Editing a nanobody against a luciferase family protein

The target is a luciferase family protein from Actinomycetota, possibly a single domain of it. The site spans a helix near its N-terminus, the neighbouring loops, and a stretch near its C-terminus.

Target sequence: MVTPLPRRRVVNVARETVTLDRLSGGRLILGLGTGRDVWREYSAFGDNGDPRRLARVLDEATAVLTALWAGETVTHRGEVIVDGIRLNPGPVQRPRIPMWFGTNRTSGAPIERAARYDGIFPLGMDPDGIARIAETVAAARGGLADFDIAVAAGPGADLDRLRALGATWAVREFWPGDRPDKILRVIERCAP

Starting nanobody: QVQLQESGGGLVQAGGSLRLSCTTSGLIGLIEIVSWFRQAPGEEREFVGAINWSGGSTDYADSVKGRFTISRDNAKNTFYLQMNSLKTEDTAVYYCAARLSVILRPGFNSVYWGQGTQVTVSS

The predicted pose of the binder on its target:
């Protein structure tokens, strides 16, 4: 679910997300994060990465990405380096492709980052953690208007309960080995 | 659009080895998982194994664990299935599939499949 921008070339992500947004008719949502251990990507090869550097790379790459999507000519020098790049065409969604940030935290800088954008995807959270995230995001934003809380949901999850905690989407990921076609991600609106 | 092309299939004797390749193109920066599946005639498609984008984590079906290995060559945008100690039961069409790291609202798939390559293990 999370595209680990610190481990990716941001210009390639920008081009590919525009392509997919246009092909899908504006169905794309980009999940972002530092690339922590979904599928054990960091811990499996022993690279812990400096968390402060990874956060800087994420913030720089996110800013470059949104500027490229907006059709700006971008030059940036820092953890991310881009030299006079402009995308044409941009994505079909306005004002941009929605961005959801993944986190295993319920407060602090990760919440403040997510609150500046379009949504949050809590990682490994029980219901109390989800409710805390909704509270801390609402405090940071002044409410939850135009903001998504996307929650991982197991089989038989009670969508009404998830919505009561503040979830706007239930995300189902099917793992290889459940069924032949079970390498899927399905999202479902938590209906009012 | 993601395109996947398998190659390396063929006829091999039991006990032999074969290496399949899955070459990916398009949207490669968005790929999160590459998986191998297989399907014998008249049977449902069966999970074989998976590897994450970084190559740091793999998973295998019990029926192939210890005999099959999935790896990645990032420079070539290519994923491999090394199959050792092959058995006649391994005879199938082998497919690679890629799941994207992005979220797509209903009405568009985030998983892409290759066309398959035949593996035949003779006794």
């Amino acid at each position: 679910m999370v595209t680990p921008l610190p481990r990716r070339r941001v210009v390639n992500v920008a081009r590919e997300t525009v392509t997919l947004d246009r092909l899908s008719g504006g169905r794309l949502i980009l999940g972002l994060g530092t690339g922590r251990d979904v599928w054990r990507e960091y811990s499996a090869f022993g690279d812990n990465g400096d968390p402060r550097r990874l956060a800087r790379v994420l913030d720089e790459a996110t800013a470059v990405l949104t500027a490229l999507w907006a059709g700006e000519t971008v030059t940036h020098r820092g953890e991310v380096i881009v030299d006079g790049i402009r995308l044409n065409p941009g994505p079909v969604q306005r004002p941009r492709i929605p961005m959801w940030f993944g986190t295993n935290r319920t407060s602090g800088a990760p919440i403040e980052r997510a609150a500046r954008y379009d949504g949050i995807f809590p990682l490994g959270m029980d219901p109390d953690g989800i409710a805390r995230i909704a509270e801390t995001v609402a405090a940071a934003r002044g409410g939850l208007a135009d903001f998504d809380i996307a929650v991982a949901a197991g089989p038989g999850a009670d969508l009404d309960r998830l919505r009561a905690l503040g979830a706007t989407w239930a995300v189902r990921e099917f793992w290889p080995g459940d069924r032949p076609d079970k390498i899927l991600r399905v999202i479902e609106r938590c209906a009012p | 659009q993601v395109q996947l092309q398998e190659s390396g299939g063929g006829l091999v004797q039991a006990g032999g080895s074969l290496r399949l390749s899955c070459t990916t193109s398009g949207l490669i920066g968005l790929i999160e998982i590459v998986s191998w599946f297989r399907q014998a005639p008249g049977e449902e498609r069966e999970f074989v194994g998976a590897i994450n984008w970084s190559g740091g984590s793999t998973d295998y079906a019990d029926s192939v664990k210890g005999r099959f290995t999935i790896s990645r060559d990032n420079a070539k945008n290519t994923f491999y299935l090394q199959m050792n100690s092959l058995k006649t039961e391994d005879t199938a069409v082998y497919y690679c599939a890629a799941r994207l790291s992005v979220i797509l609202r209903p009405g568009f798939n985030s998983v892409y499949w290759g066309q398959g390559t035949q593996v035949t293990v003779s006794s």

Residues are numbered sequentially along each chain, without an antibody numbering scheme. All structures here are models, and every effect on binding is computed rather than measured.

At the start, the binder's CDR1 lies against the target helix around Glu16. CDR3 runs along target Arg27 to Ile29 and also reaches target Arg185, while framework residues meet the target loop around Pro180. Each mutant is made from, and compared with, the best design so far, called the parent.

The G29D mutant is predicted to bind more strongly than the parent. The binder's Gly29, in CDR1, offers only a backbone hydrogen bond to target Glu16. Aspartate keeps it and adds a salt bridge to target Arg9 and a hydrogen bond to target Asn12. These gains apparently outweigh placing a negative charge near Glu16. This mutant becomes the parent.

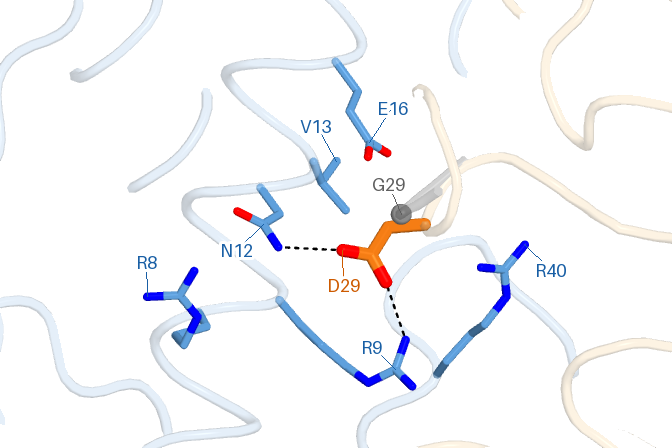
G29D, with the old side chain in gray, the new one in orange, and target residues including Arg9, Asn12 and Glu16 in blue. Dashes in these pictures mark polar contacts in a single prediction; the description keeps to bonds found in a majority of the models.

G55E seems to leave predicted affinity intact. The binder's Gly55, in CDR2, has no consistent contact, and glutamate only grazes target Arg40. The charges are complementary, but so slight an encounter probably contributes little. The parent stays.

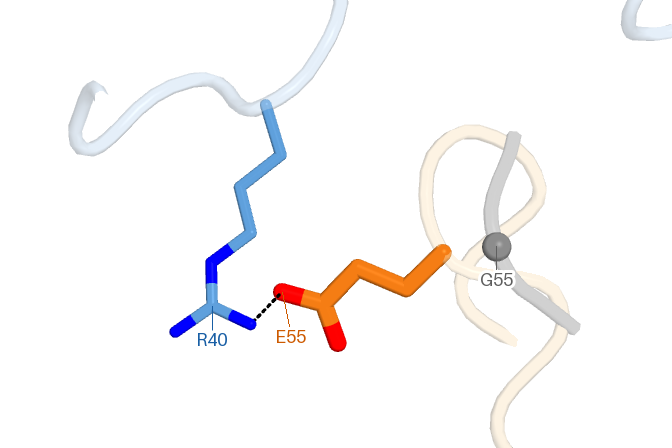
G55E beside target Arg40.

The P106D form performs on a par with the parent in the model. In CDR3, proline's backbone hydrogen bond to target Arg27 gives way to an aspartate salt bridge with the same residue. Nearby, the binder's Arg105 and Phe108 lose touch with target Gln93 and Leu23 respectively, while contacts appear at target Met1 and Arg8. The exchange looks even, and the edit is not kept.

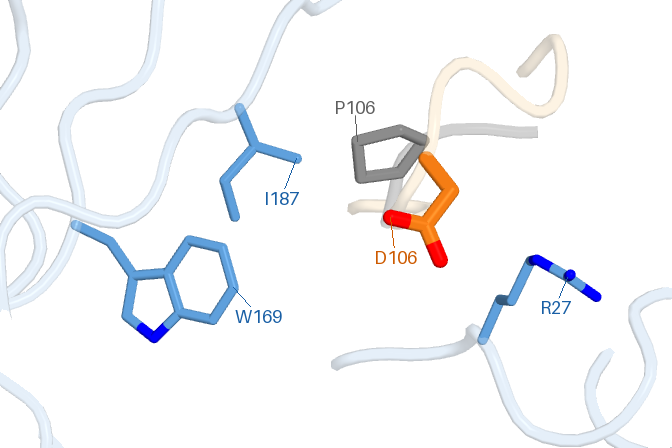
P106D with target Arg27, Trp169 and Ile187.

The L104N mutant is a far weaker predicted binder than the parent. The binder's Leu104, in CDR3, rests against target Leu20, Arg27 and Leu28, and with asparagine the complex cannot be modelled reliably. A polar amide is likely a poor fit for this largely hydrophobic patch. The edit is dropped.

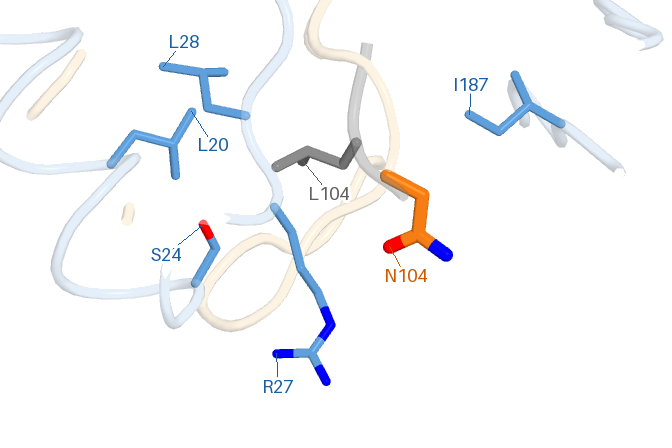
L104N laid onto the parent's pose, with target Leu20, Ser24, Arg27 and Leu28.

G107D+F108V seems to diminish predicted affinity. In the parent's CDR3, Gly107 brushes target Arg27, and Phe108 covers target Leu20, Leu23 and Ser24. Neither replacement holds a contact, and the salt bridge from the binder's Asp29 to target Arg9 also goes. Valine may be too short to reach the helix, although the aspartate could share the blame. Neither edit is kept.

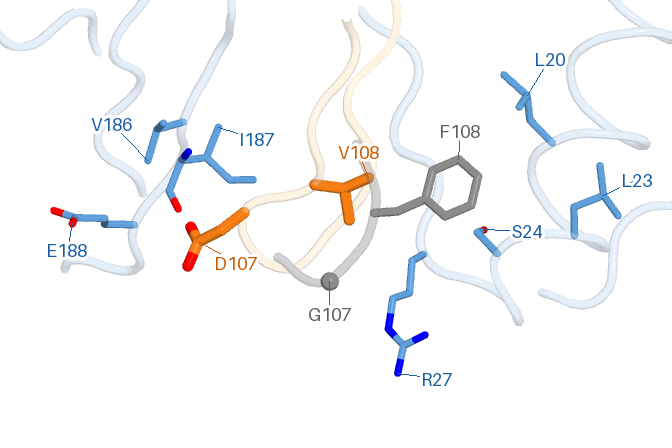
G107D+F108V with target Leu20, Leu23, Ser24 and Arg27.

The L30V+R99G form performs far worse than the parent in the model. At CDR1 position 30, valine preserves leucine's contacts with target Glu16 but loses target Thr17. In CDR3, glycine gives up Arg99's hydrogen bond to the backbone of target Phe174, and the binder's Val102 loses its backbone bond to target Arg185. Removing arginine also removes a like charge near Arg185, but any relief is evidently insufficient. The edits' effects cannot be separated, and both are discarded.

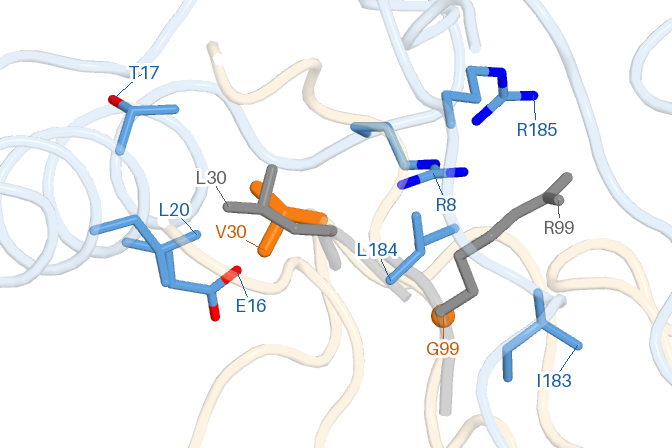
L30V+R99G with target Glu16, Thr17, Ile183 and Arg185.

The F108N mutant is predicted to be a weaker binder than the parent. Asparagine abandons target Leu20, Leu23 and Ser24, making only glancing contact with target Arg27 and Arg185, and the nanobody shifts on the target. Here position 108 changes alone. Together with the valine result, this suggests that a large hydrophobic side chain is needed to reach the helix. Phe108 stays.

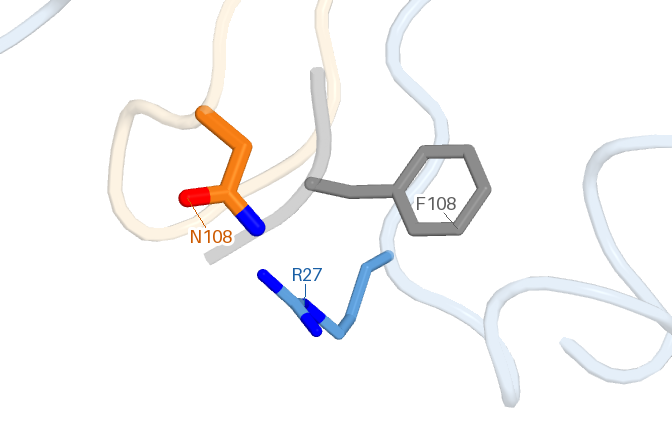
F108N with target Arg27, the parent laid onto the mutant's pose.

E32V+R105W seems to diminish predicted affinity greatly, leaving no trustworthy model of the complex. In the parent, CDR1's Glu32 forms a salt bridge with target Arg185. CDR3's Arg105 pairs backbones with target Arg27, lies against Arg27 and Ile29, and hydrogen-bonds to target Gln93 and the Gly26 backbone. Valine cannot form a salt bridge, and tryptophan lacks arginine's flexible, polar reach. Either could be responsible, and neither is kept.

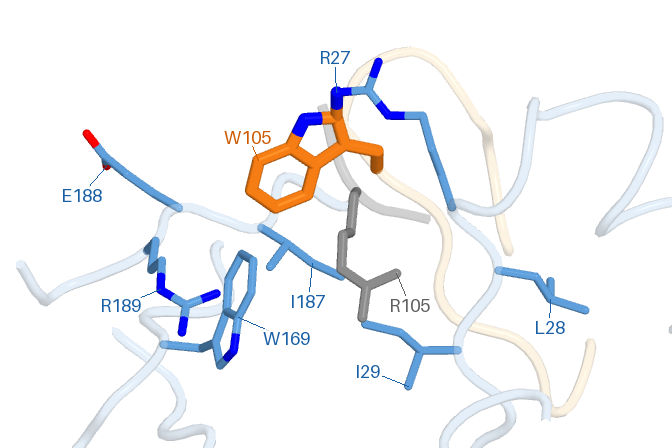
R105W, from the E32V+R105W mutant, with target Arg27, Leu28, Ile29 and Trp169.

The R105N form is modelled as performing far worse than the parent. Asparagine retains the backbone pairing and packing with target Arg27, but loses target Gly26, Ile29 and Gln93, and the pose moves. Polarity alone thus seems insufficient: arginine's long stem and hydrogen-bonding tip probably hold this part of CDR3 in place. Arg105 stays, and its importance may also help explain the previous mutant.

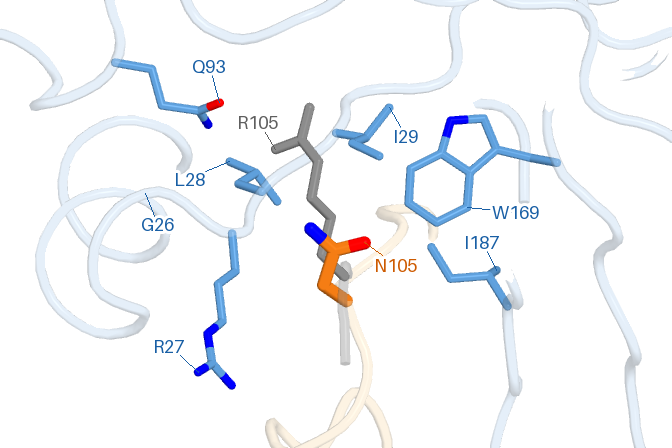
R105N with target Gly26, Arg27, Ile29 and Gln93.

The L104F mutant and the parent are predicted to be equivalent binders. Phenylalanine keeps leucine's contacts with target Leu20, Arg27 and Leu28 and adds target Ser24, while the binder's Arg105 slips off target Ile29. Set beside asparagine, this suggests that the patch needs hydrophobic character but does not reward extra bulk. The parent is unchanged.

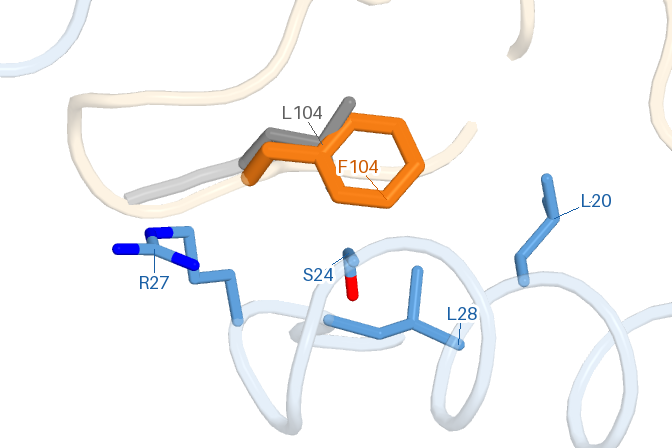
L104F with target Leu20, Ser24, Arg27 and Leu28.

S101W seems to enhance predicted affinity. The binder's Ser101, in CDR3, makes a backbone hydrogen bond to target Arg185. Tryptophan trades this for packing against target Thr3, Val13 and Leu30, and the binder's Val102 now meets target Leu30 too. The broad ring probably covers nonpolar surface that serine cannot reach. This mutant, carrying G29D+S101W, becomes the parent.

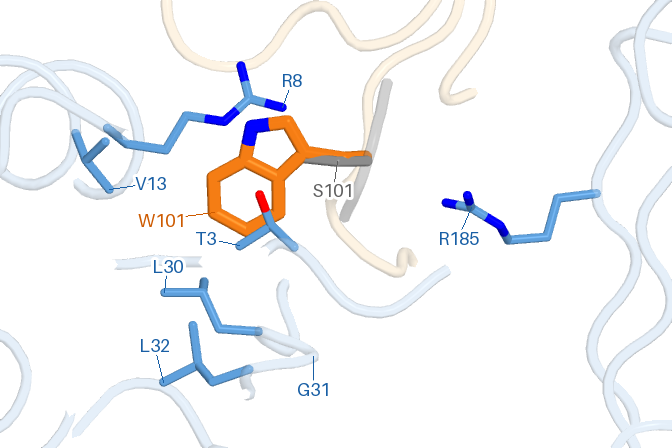
S101W with target Thr3, Val13, Leu30 and Arg185.

The I28V+L104I form performs better than the parent in the model. In CDR1, Ile28's backbone bond to target Glu16 fades to a light touch with valine. In CDR3, Ile104 keeps target Leu28 but gives up target Leu20 and Arg27. The binder's Asp29 gains packing against target Glu16 and loses its bond to target Asn12. These changes are mostly losses and do not explain the improvement, nor can either edit be credited alone. Both are carried into the new parent.

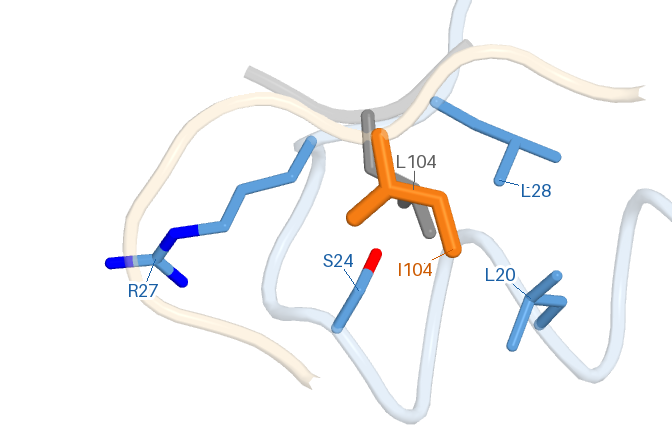
L104I, from the I28V+L104I mutant, with target Leu20, Ser24, Arg27 and Leu28.

The L27T+G107S mutant is predicted to bind far more weakly than the parent, and its placement is too uncertain to read contacts from. The parent's Leu27, in CDR1, lies across target Glu16, Thr19 and Leu20, while its Gly107 skims target Arg27. Threonine offers less hydrophobic surface, and serine may restrict a loop shape that glycine allows. Either explanation is plausible, and both edits are dropped.

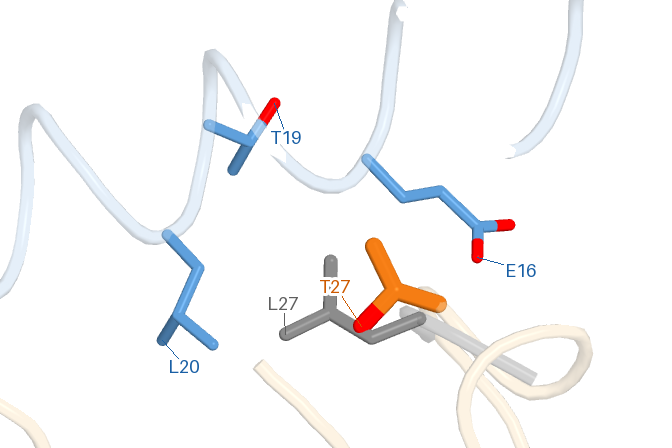
L27T, from the L27T+G107S mutant laid onto the parent's pose, with target Glu16, Thr19 and Leu20.

S54W+G55E seems to leave predicted affinity where it is. Neither CDR2 position has a lasting contact in the parent. Now Trp54 leans on target Arg9 and Glu41, and Glu55 forms a salt bridge with target Arg40. The binder's Asp29 regains its salt bridge to target Arg9, but both it and Trp101 lose target Arg8. The gains may simply be offset, a reminder that new contacts need not strengthen an interface. The parent stays.

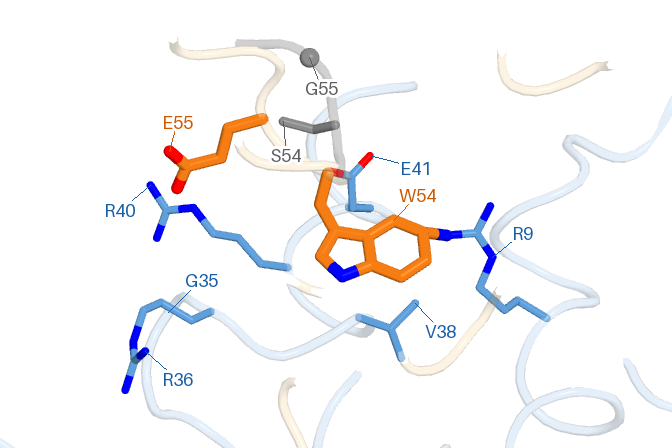
S54W+G55E with target Arg9, Arg40 and Glu41.

The I31V form performs about as well as the parent in the model. The binder's Ile31, in CDR1, has only marginal contact with target Arg8. With valine, the backbone hydrogen-bonds to that residue, and the binder's Asp29 recovers its bond to target Asn12. The side chain itself seems to matter little, and the edit is not kept.

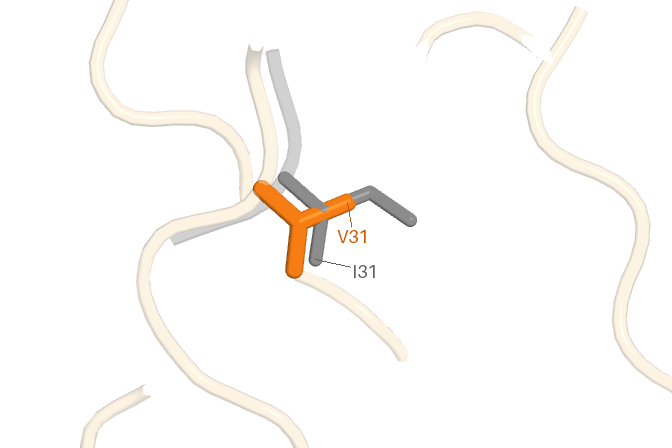
I31V, with no target residue close enough to be drawn.

The best design overall carries I28V+G29D+S101W+L104I. It has a confidently modelled interface and is predicted to bind far better than the starting nanobody.

Final sequence: QVQLQESGGGLVQAGGSLRLSCTTSGLVDLIEIVSWFRQAPGEEREFVGAINWSGGSTDYADSVKGRFTISRDNAKNTFYLQMNSLKTEDTAVYYCAARLWVIIRPGFNSVYWGQGTQVTVSS

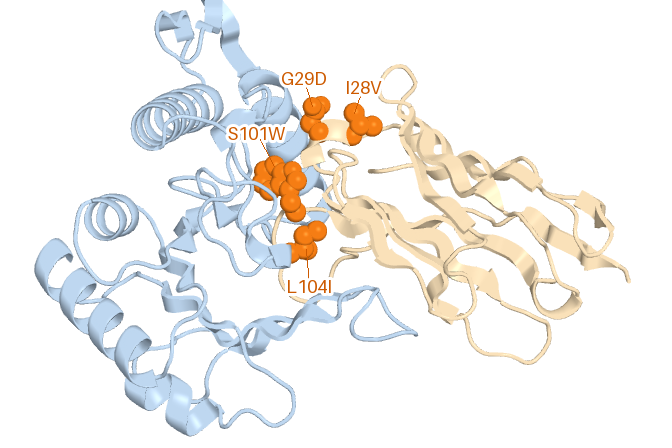
The final complex, with the target in pale blue, the binder in pale orange, and side chains that differ from the start as orange spheres.

The predictions favor a binder whose CDR3 supplies hydrophobic packing, secured by specific hydrogen bonds. They favor tryptophan at binder position 101 against target Val13 and Leu30, a hydrophobic residue at 104 against target Leu28, and phenylalanine at 108 against target Leu20, Leu23 and Ser24. At 105 they favor arginine, reaching target Gly26, Ile29 and Gln93. In CDR1 they favor aspartate over glycine at 29, although its partners vary and the final model lacks the salt bridge to target Arg9.

The binder's Leu27, Leu30, Glu32, Arg99 and Gly107 are prudent to keep, though each is changed only alongside another edit. In the final model, the two leucines lie on the target helix, and Glu32 and Arg99 form salt bridges with target Arg185 and Glu173 respectively. The predictions argue against small polar side chains at 104 and 108 and against shortening Arg105, and they show no benefit from the extra contacts tried in CDR2 or the salt bridge at binder position 106.